Side-chain preferences of a minibinder against a Thermoprotei transcription elongation factor

A leucine in a loop of the target, ringed by aromatic side chains of the binder, is the most distinctive residue of this site. The target is a transcription elongation factor from Thermoprotei, and an 86-residue helical minibinder lies across its loops and strands. All structures and binding outcomes described here come from computation, and none has been measured.

Target sequence: MGRRSRKRYKRPIRKVRRLPKLFQCPACGLPTLTIDVSTHVDEEGYEHKSALIRCLNPKCGLRAEMDDIPTIFEAVDVYAKFLDGFTSGEVKVVYEKGEEESGESQ

Starting binder sequence: SIARQVAKNFVDIYAGYEEYRGALDIIARGAAEIDDKGMSKDEIEAKEREVLDMADRAMRDAGISEDDAREFKQIIRVLFEIIANN

Here is the predicted structure of the unmutated complex.
């Protein structure tokens, strides 16, 4: 017997109706970290999830990329995994600071 | 134009939330004014209060709940903290 009588999957995915959360940036301490999750399909038709992690604070500019994210992960799960990798040094991070009141050198 | 840059980053995150468009426009205009006038920290704090009040009215007009509006206003406060300290 199949599981045909299960209620249809319609648990609200509140991400569309509620604001995405900002997370605390581990480098600058401000609640300015964003996590942008992307899904792409490979040659074999399998979905792969990746994330771009960026701090909105121009004075910080933390940026990291994470690949091979389990497809069931949501942003909070990615954040937890990112924190582990940040602490251990296994995730490569860079700091792309915004143009500081750019007194351009001539 | 640090305030414009901060506001743009912020607006881009929330652009898909159509009911917040009025509040986002208010934020963007406030940031532009800060940059154009070269506002001091005290002036930026006053602008923050103006933006919070105007965004609150825009969110109420759009039917956003008090809880959601409160959450969004906290995010606005973070944005202005960054602006004031940069």
């Amino acid at each position: 017997m199949g599981r045909r009588s299960r209620k249809r999957y319609k648990r609200p995915i509140r991400k569309v109706r509620r604001l995405p959360k900002l997370f605390q940036c581990p480098a600058c301490g401000l609640p300015t970290l964003t996590i942008d999750v992307s899904t792409h399909v490979d040659e074999e038709g399998y979905e792969h999830k990746s994330a771009l992690i960026r701090c909105l604070n121009p004075k910080c500019g933390l940026r990291a990329e994470m690949d091979d994210i389990p497809t069931i992960f949501e942003a909070v799960d990615v954040y937890a995994k990112f924190l582990d990798g940040f602490t251990s040094g296994e995730v490569k991070v860079v700091y792309e600071k915004g143009e500081e009141e750019s007194g351009e050198s001539q | 134009s640090i305030a414009r840059q901060v506001a743009k980053n912020f607006v881009d995150i929330y652009a898909g939330y159509e009911e917040y468009r009025g509040a986002l426009d208010i934020i963007a205009r406030g940031a532009a004014e800060i940059d154009d006038k070269g506002m001091s920290k005290d002036e930026i704090e006053a602008k923050e209060r103006e933006v919070l009040d105007m965004a609150d009215r825009a969110m109420r007009d759009a039917g956003i709940s008090e809880d959601d509006a409160r959450e969004f206003k906290q995010i606005i406060r973070v944005l202005f903290e960054i602006i004031a300290n940069n």

At the outset, binder Tyr14, Tyr17, Tyr20 and Phe72 surround that leucine, target Leu19. The binder's first helix also meets target Thr34, Leu56 and Pro58, while its fourth meets target Leu22, Pro31 and Thr32. Each candidate is made from, and compared with, the best design so far, called the working design.

1. Think of I82L as a large predicted upgrade to binding. On the binder's fourth helix, Ile82 rests against target Thr32, whereas leucine reaches target Asn57. Binder Ser1 also gains contact with target Glu101, and binder Tyr17 with target Arg17. Leucine is as large as isoleucine but branches farther from the backbone, so the gain probably reflects shape. The swap is carried forward.

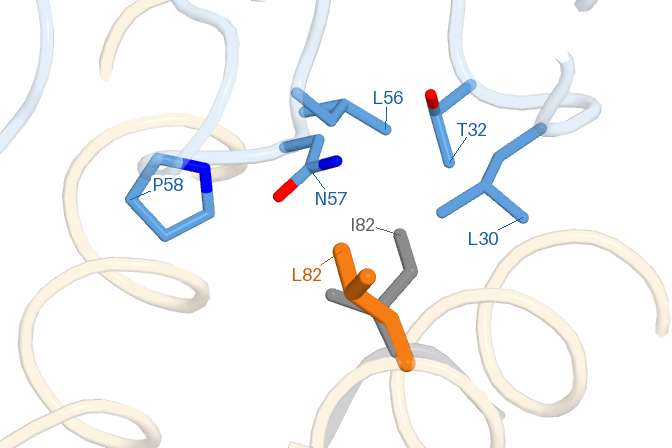
I82L, with the old side chain in gray, the new one in orange, and target residues including Thr32 and Asn57 in blue. Throughout, dashed lines are the polar contacts of just the one model drawn; the discussion ignores those that don't recur across predictions.

2. N9H, compared with the working design, is predicted to reduce affinity for the target. Asn9, on the binder's first helix, lies against target Leu56 and hydrogen-bonds to its backbone. Histidine bonds to the backbone of target Cys55 instead, and binder Tyr14 loses its hydrogen bond to target Pro20. The ring may unsettle the helix in a way that new contacts, including a bond from binder Tyr17 to target Asp36, do not offset. The binder keeps Asn9.

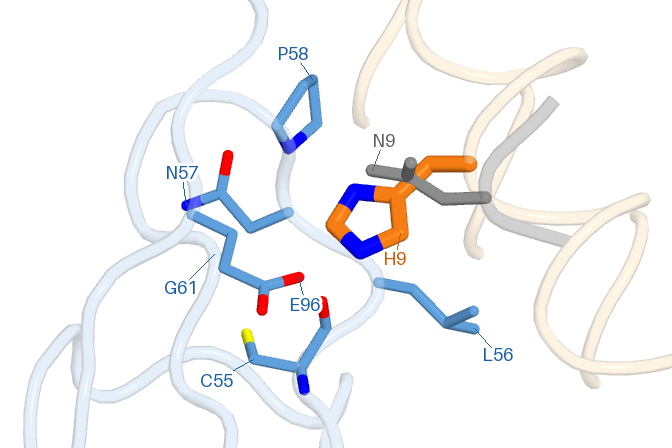
N9H beside target Cys55, Leu56, Asn57 and Pro58.

3. If F72Y is made, binding is expected to improve greatly. Both rings reach from the fourth helix to target Leu19, and the added hydroxyl has no evident partner on the target. Binder Tyr14 gains contact with target Thr34, while binder Tyr17 loses a hydrogen bond to the backbone of target Arg18. These changes do not explain so large a gain. Tyr72 joins the working design.

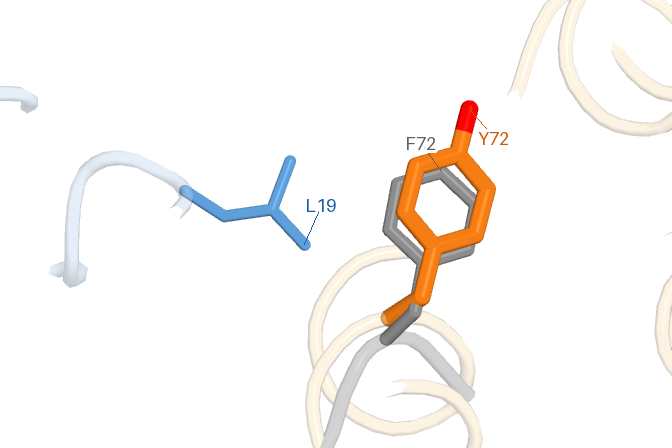
F72Y beside target Leu19.

4. I75H is evaluated for its effect on binding, and the computed call is neutral. Histidine meets target Leu22 from the fourth helix, as isoleucine does. Binder Glu71 picks up target Leu19, while binder Tyr14 loses its contact with target Thr34 and its hydrogen bond to target Pro20. Covering target Leu22 may be all this position needs to do. The working design retains Ile75.

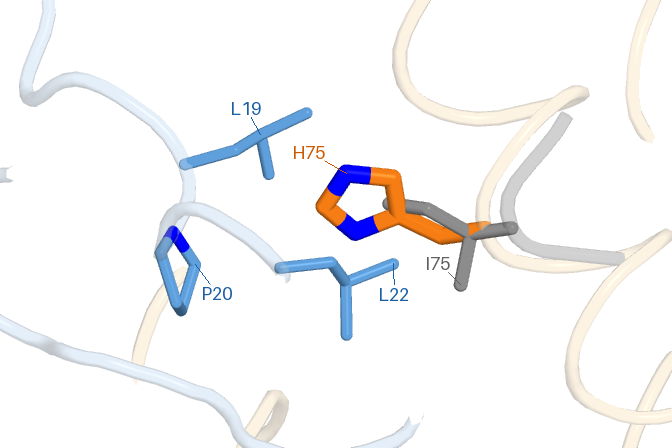
I75H with target Leu19, Pro20 and Leu22.

5. The V6L variant is predicted to bind the target far worse. Leucine still touches target Pro58 from the first helix, but binder Tyr14 parts from target Thr34 and binder Leu82 from target Asn57. Valine plausibly fills the space against the rigid proline already, so an extra carbon would displace other parts of the interface. The swap is set aside.

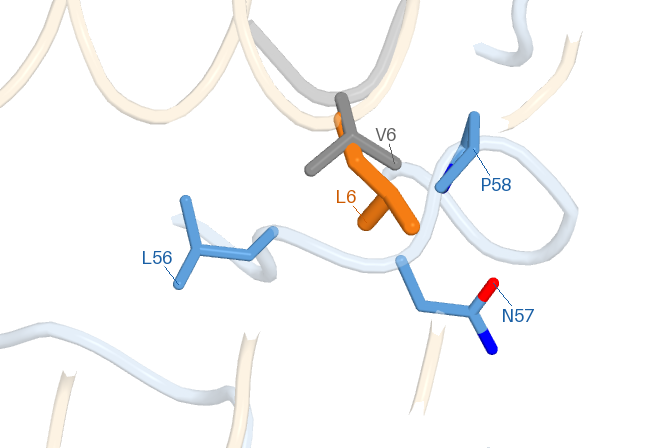
V6L next to target Leu56, Asn57 and Pro58.

6. Think of I2F as an upgrade to modelled binding. Near the start of the first helix, binder Ile2 touches target Pro58, and phenylalanine extends that contact to target Lys59. Binder Ile13 also gains target Pro20. A flat ring can lie along both a proline and the aliphatic stem of a lysine, which may account for the benefit. The working design takes on Phe2, alongside Tyr72 and Leu82.

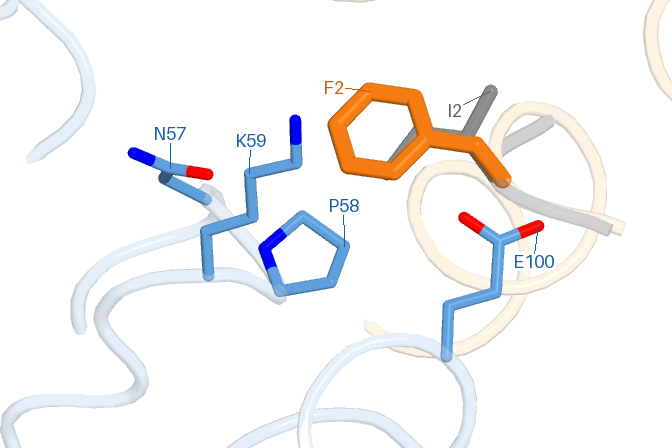
I2F with target Asn57, Pro58, Lys59 and Glu100.

7. D12E, compared with the working design, is predicted to preserve affinity. At this first-helix position either acid only grazes target Arg54, so the longer side chain brings no salt bridge. A new contact between binder Tyr17 and target Arg18 makes no evident difference, and the binder keeps Asp12.

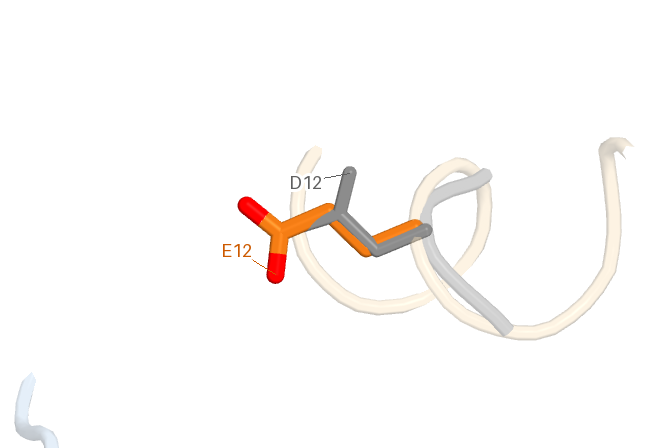
D12E, with no target residue near enough to be drawn.

8. If F2D is made, binding is expected to be severely compromised. Binder Phe2 covers target Pro58 and Lys59, whereas aspartate finds no lasting partner, despite the lysine's opposite charge. Along the same helix, binder Gln5 leaves target Pro58 and binder Asn9 loses its hydrogen bond to target Leu56. Nonpolar surface here therefore seems to hold the end of the helix in place. Phe2 stays in the working design.

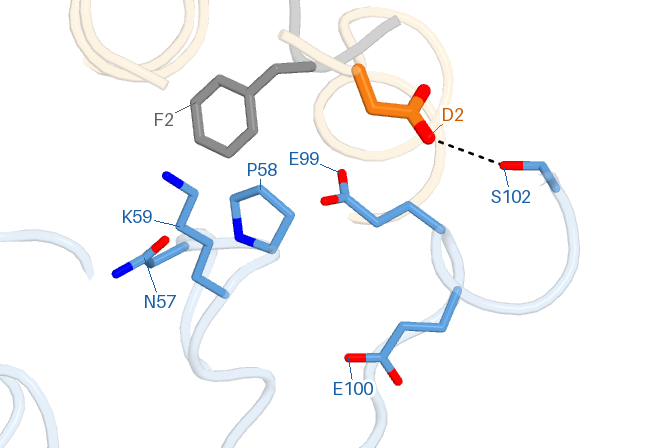
F2D among target residues including Pro58, Lys59, Glu99 and Glu100.

9. For I13F, the computed call on binding is strongly unfavorable. Ile13, on the binder's first helix, nestles among target Pro20, Thr34, Arg54 and Leu56, and phenylalanine keeps all of these except Arg54. The salt bridge from binder Glu71 to target Lys21 disappears, as does the contact of binder Tyr14 with target Thr34. The ring is probably too bulky for this enclosed position, and it is not adopted.

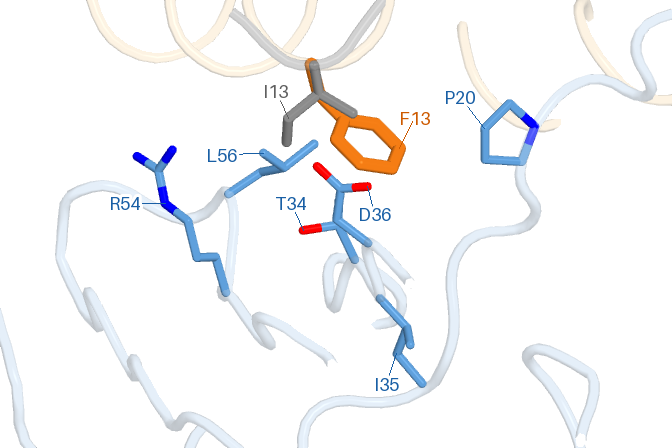
I13F among target residues including Pro20, Thr34, Arg54 and Leu56.

10. The I13Y variant is modelled as binding far worse. Tyrosine reaches target Asp36 and forms a hydrogen bond that isoleucine cannot, but it gives up target Arg54. Binder Tyr14 again leaves target Thr34, and binder Val78 leaves target Leu22. An added polar bond apparently cannot repay the cost of accommodating a ring here. The binder keeps Ile13.

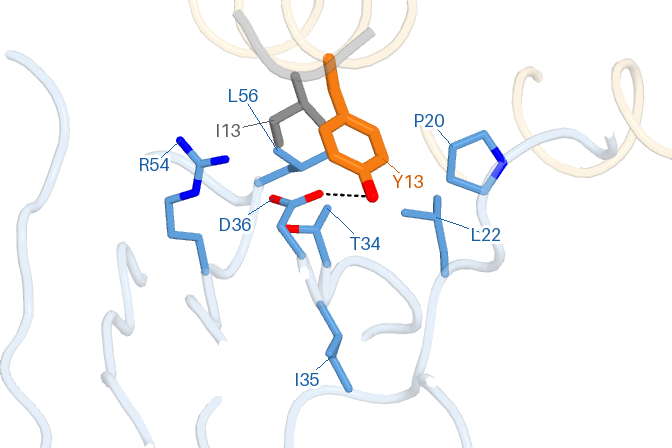
I13Y with target residues including Pro20, Thr34, Asp36 and Arg54.

11. Think of L82F as a predicted downgrade to binding. Phenylalanine retains leucine's contact with target Asn57 and adds target Leu30 and Thr32. However, binder Asn86 loses its hydrogen bond to target Lys59, and binder Tyr14 its contact with target Thr34. The larger side chain touches more of the target but may seat the binder less well. Leu82 remains in the working design.

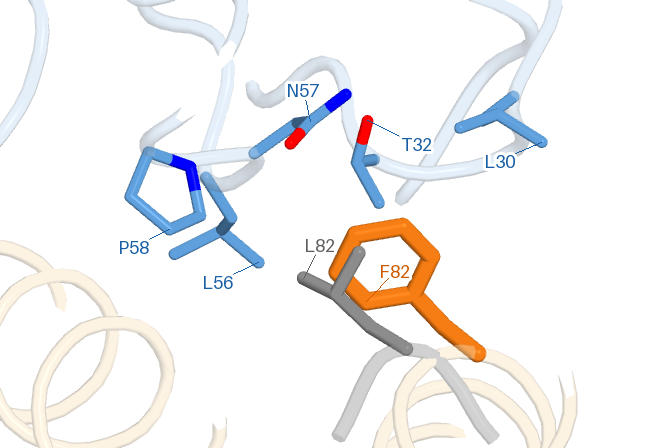
L82F near target Leu30, Thr32 and Asn57.

12. A46E, set against the working design, is predicted to leave affinity about the same. The position lies on the binder's third helix, where neither alanine nor glutamate makes sustained contact with the target. That presumably explains why the added charge matters so little. The swap is not carried forward.

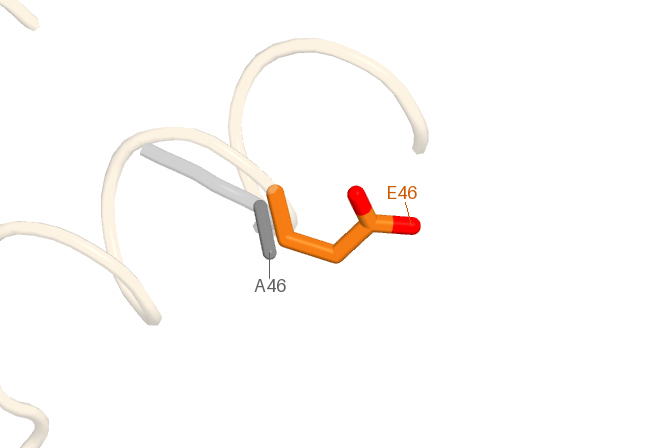
A46E, with no target residue within drawing range.

13. If L82S is made, binding is expected to weaken. Serine gives up leucine's contact with target Asn57 and only brushes target Pro31 and Thr32, although binder Phe10 gains target Leu56. Since isoleucine and phenylalanine also fall short here, the position appears to need both the size and the shape of leucine, which is retained.

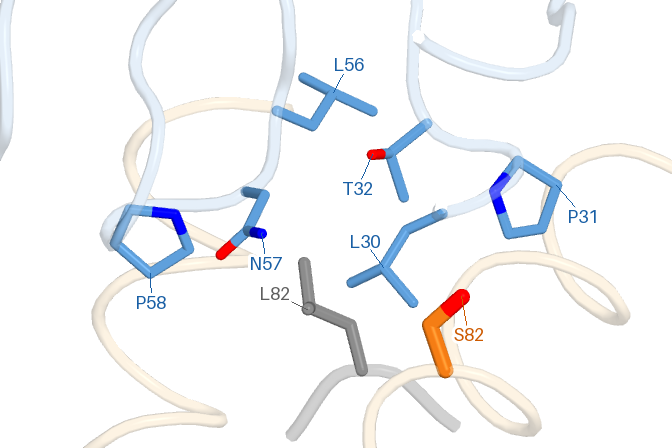
L82S near target Pro31, Thr32 and Asn57.

14. Y20V is assessed for its effect on binding, and the prediction is unfavorable. From this binder loop, tyrosine and valine both touch target Leu19, and no other contact changes. The contacts alone thus leave the loss unexplained, though valine may cover less of the leucine than a ring does. The binder keeps Tyr20.

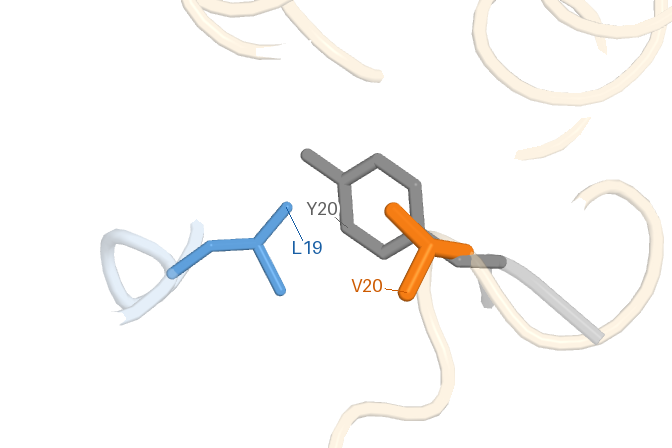
Y20V beside target Leu19.

15. The N86E variant is predicted to bind about as well as the working design. The binder's terminal Asn86 lies against target Lys59 and hydrogen-bonds to it, whereas glutamate hardly reaches it. A bond at an exposed chain end may be worth little, or charge attraction may make up for its loss. The working design is unchanged.

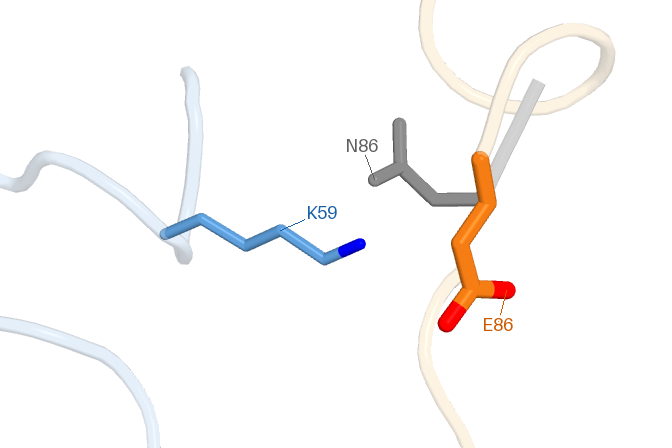
N86E beside target Lys59.

16. Think of I13R as a downgrade to computed binding. Arginine keeps isoleucine's contacts with target Pro20, Thr34 and Leu56, adds target Asp36, and hydrogen-bonds to the backbone of target Ile35. It also brings positive charge close to target Arg54, and binder Tyr17 leaves target Leu19. Bulk and repulsion probably both contribute, while flexibility may explain why arginine costs less than the aromatic rings. The binder retains Ile13.

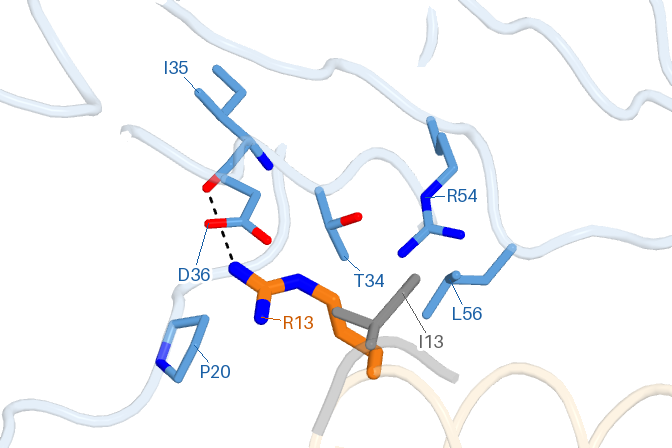
I13R with target residues including Ile35, Asp36 and Arg54.

17. V6I, compared with the working design, is predicted to reduce affinity sharply. Isoleucine touches target Pro58 as valine does, and the only contact lost is between binder Ile13 and target Pro20, a small change for so large an effect. Isoleucine shares valine's branching near the backbone yet fares as poorly as leucine, which points to added volume as the likely cause. The binder keeps Val6.

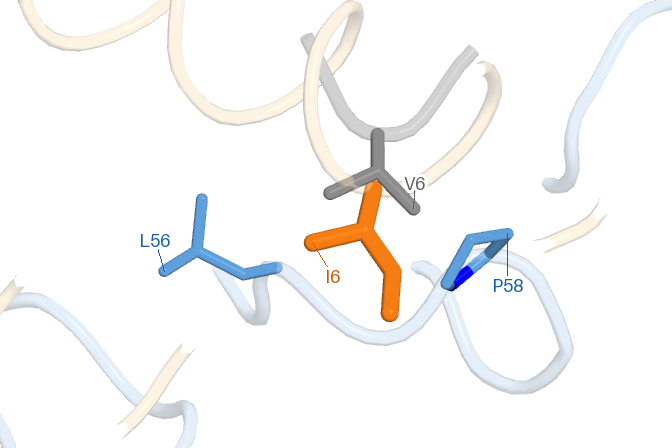
V6I next to target Leu56 and Pro58.

The best design overall is I2F+F72Y+I82L. It is predicted to bind far better than the starting sequence, and its interface is modelled with confidence.

Final binder sequence: SFARQVAKNFVDIYAGYEEYRGALDIIARGAAEIDDKGMSKDEIEAKEREVLDMADRAMRDAGISEDDAREYKQIIRVLFELIANN

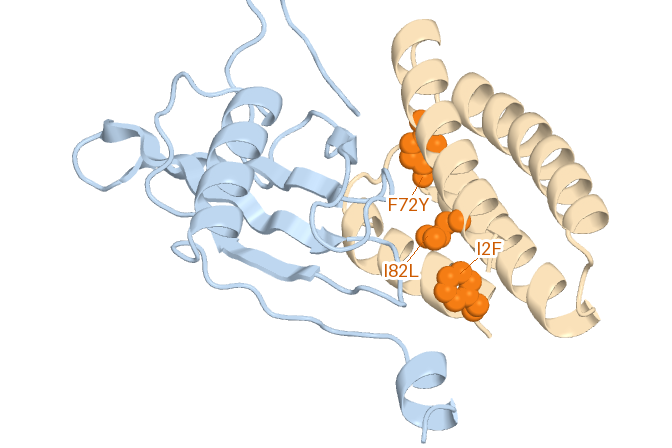
The final complex, with the target in pale blue, the binder in pale orange, and the side chains changed by I2F+F72Y+I82L as orange spheres.

Against this target, the predictions favor a closely fitted first helix on the binder. They prefer phenylalanine at position 2 over target Pro58 and Lys59, compact valine at 6 against the same proline, asparagine at 9 bonded to the backbone of target Leu56, and isoleucine at 13 among target Pro20, Thr34, Arg54 and Leu56. Elsewhere they favor tyrosines at binder positions 20 and 72 around target Leu19, and leucine at 82 against target Asn57. Binder Tyr14 and Tyr17 also line the target loop bearing Leu19, although no candidate varies them, and binder positions 12, 46, 75 and 86 tolerate the swaps tried.

The predictions argue against aspartate at binder position 2, extra bulk at 6, histidine at 9, an aromatic ring or arginine at 13, valine at 20, and side chains smaller, larger or differently branched than leucine at 82. In the tightly fitted positions, they reward matching size and shape above reaching for another contact or hydrogen bond.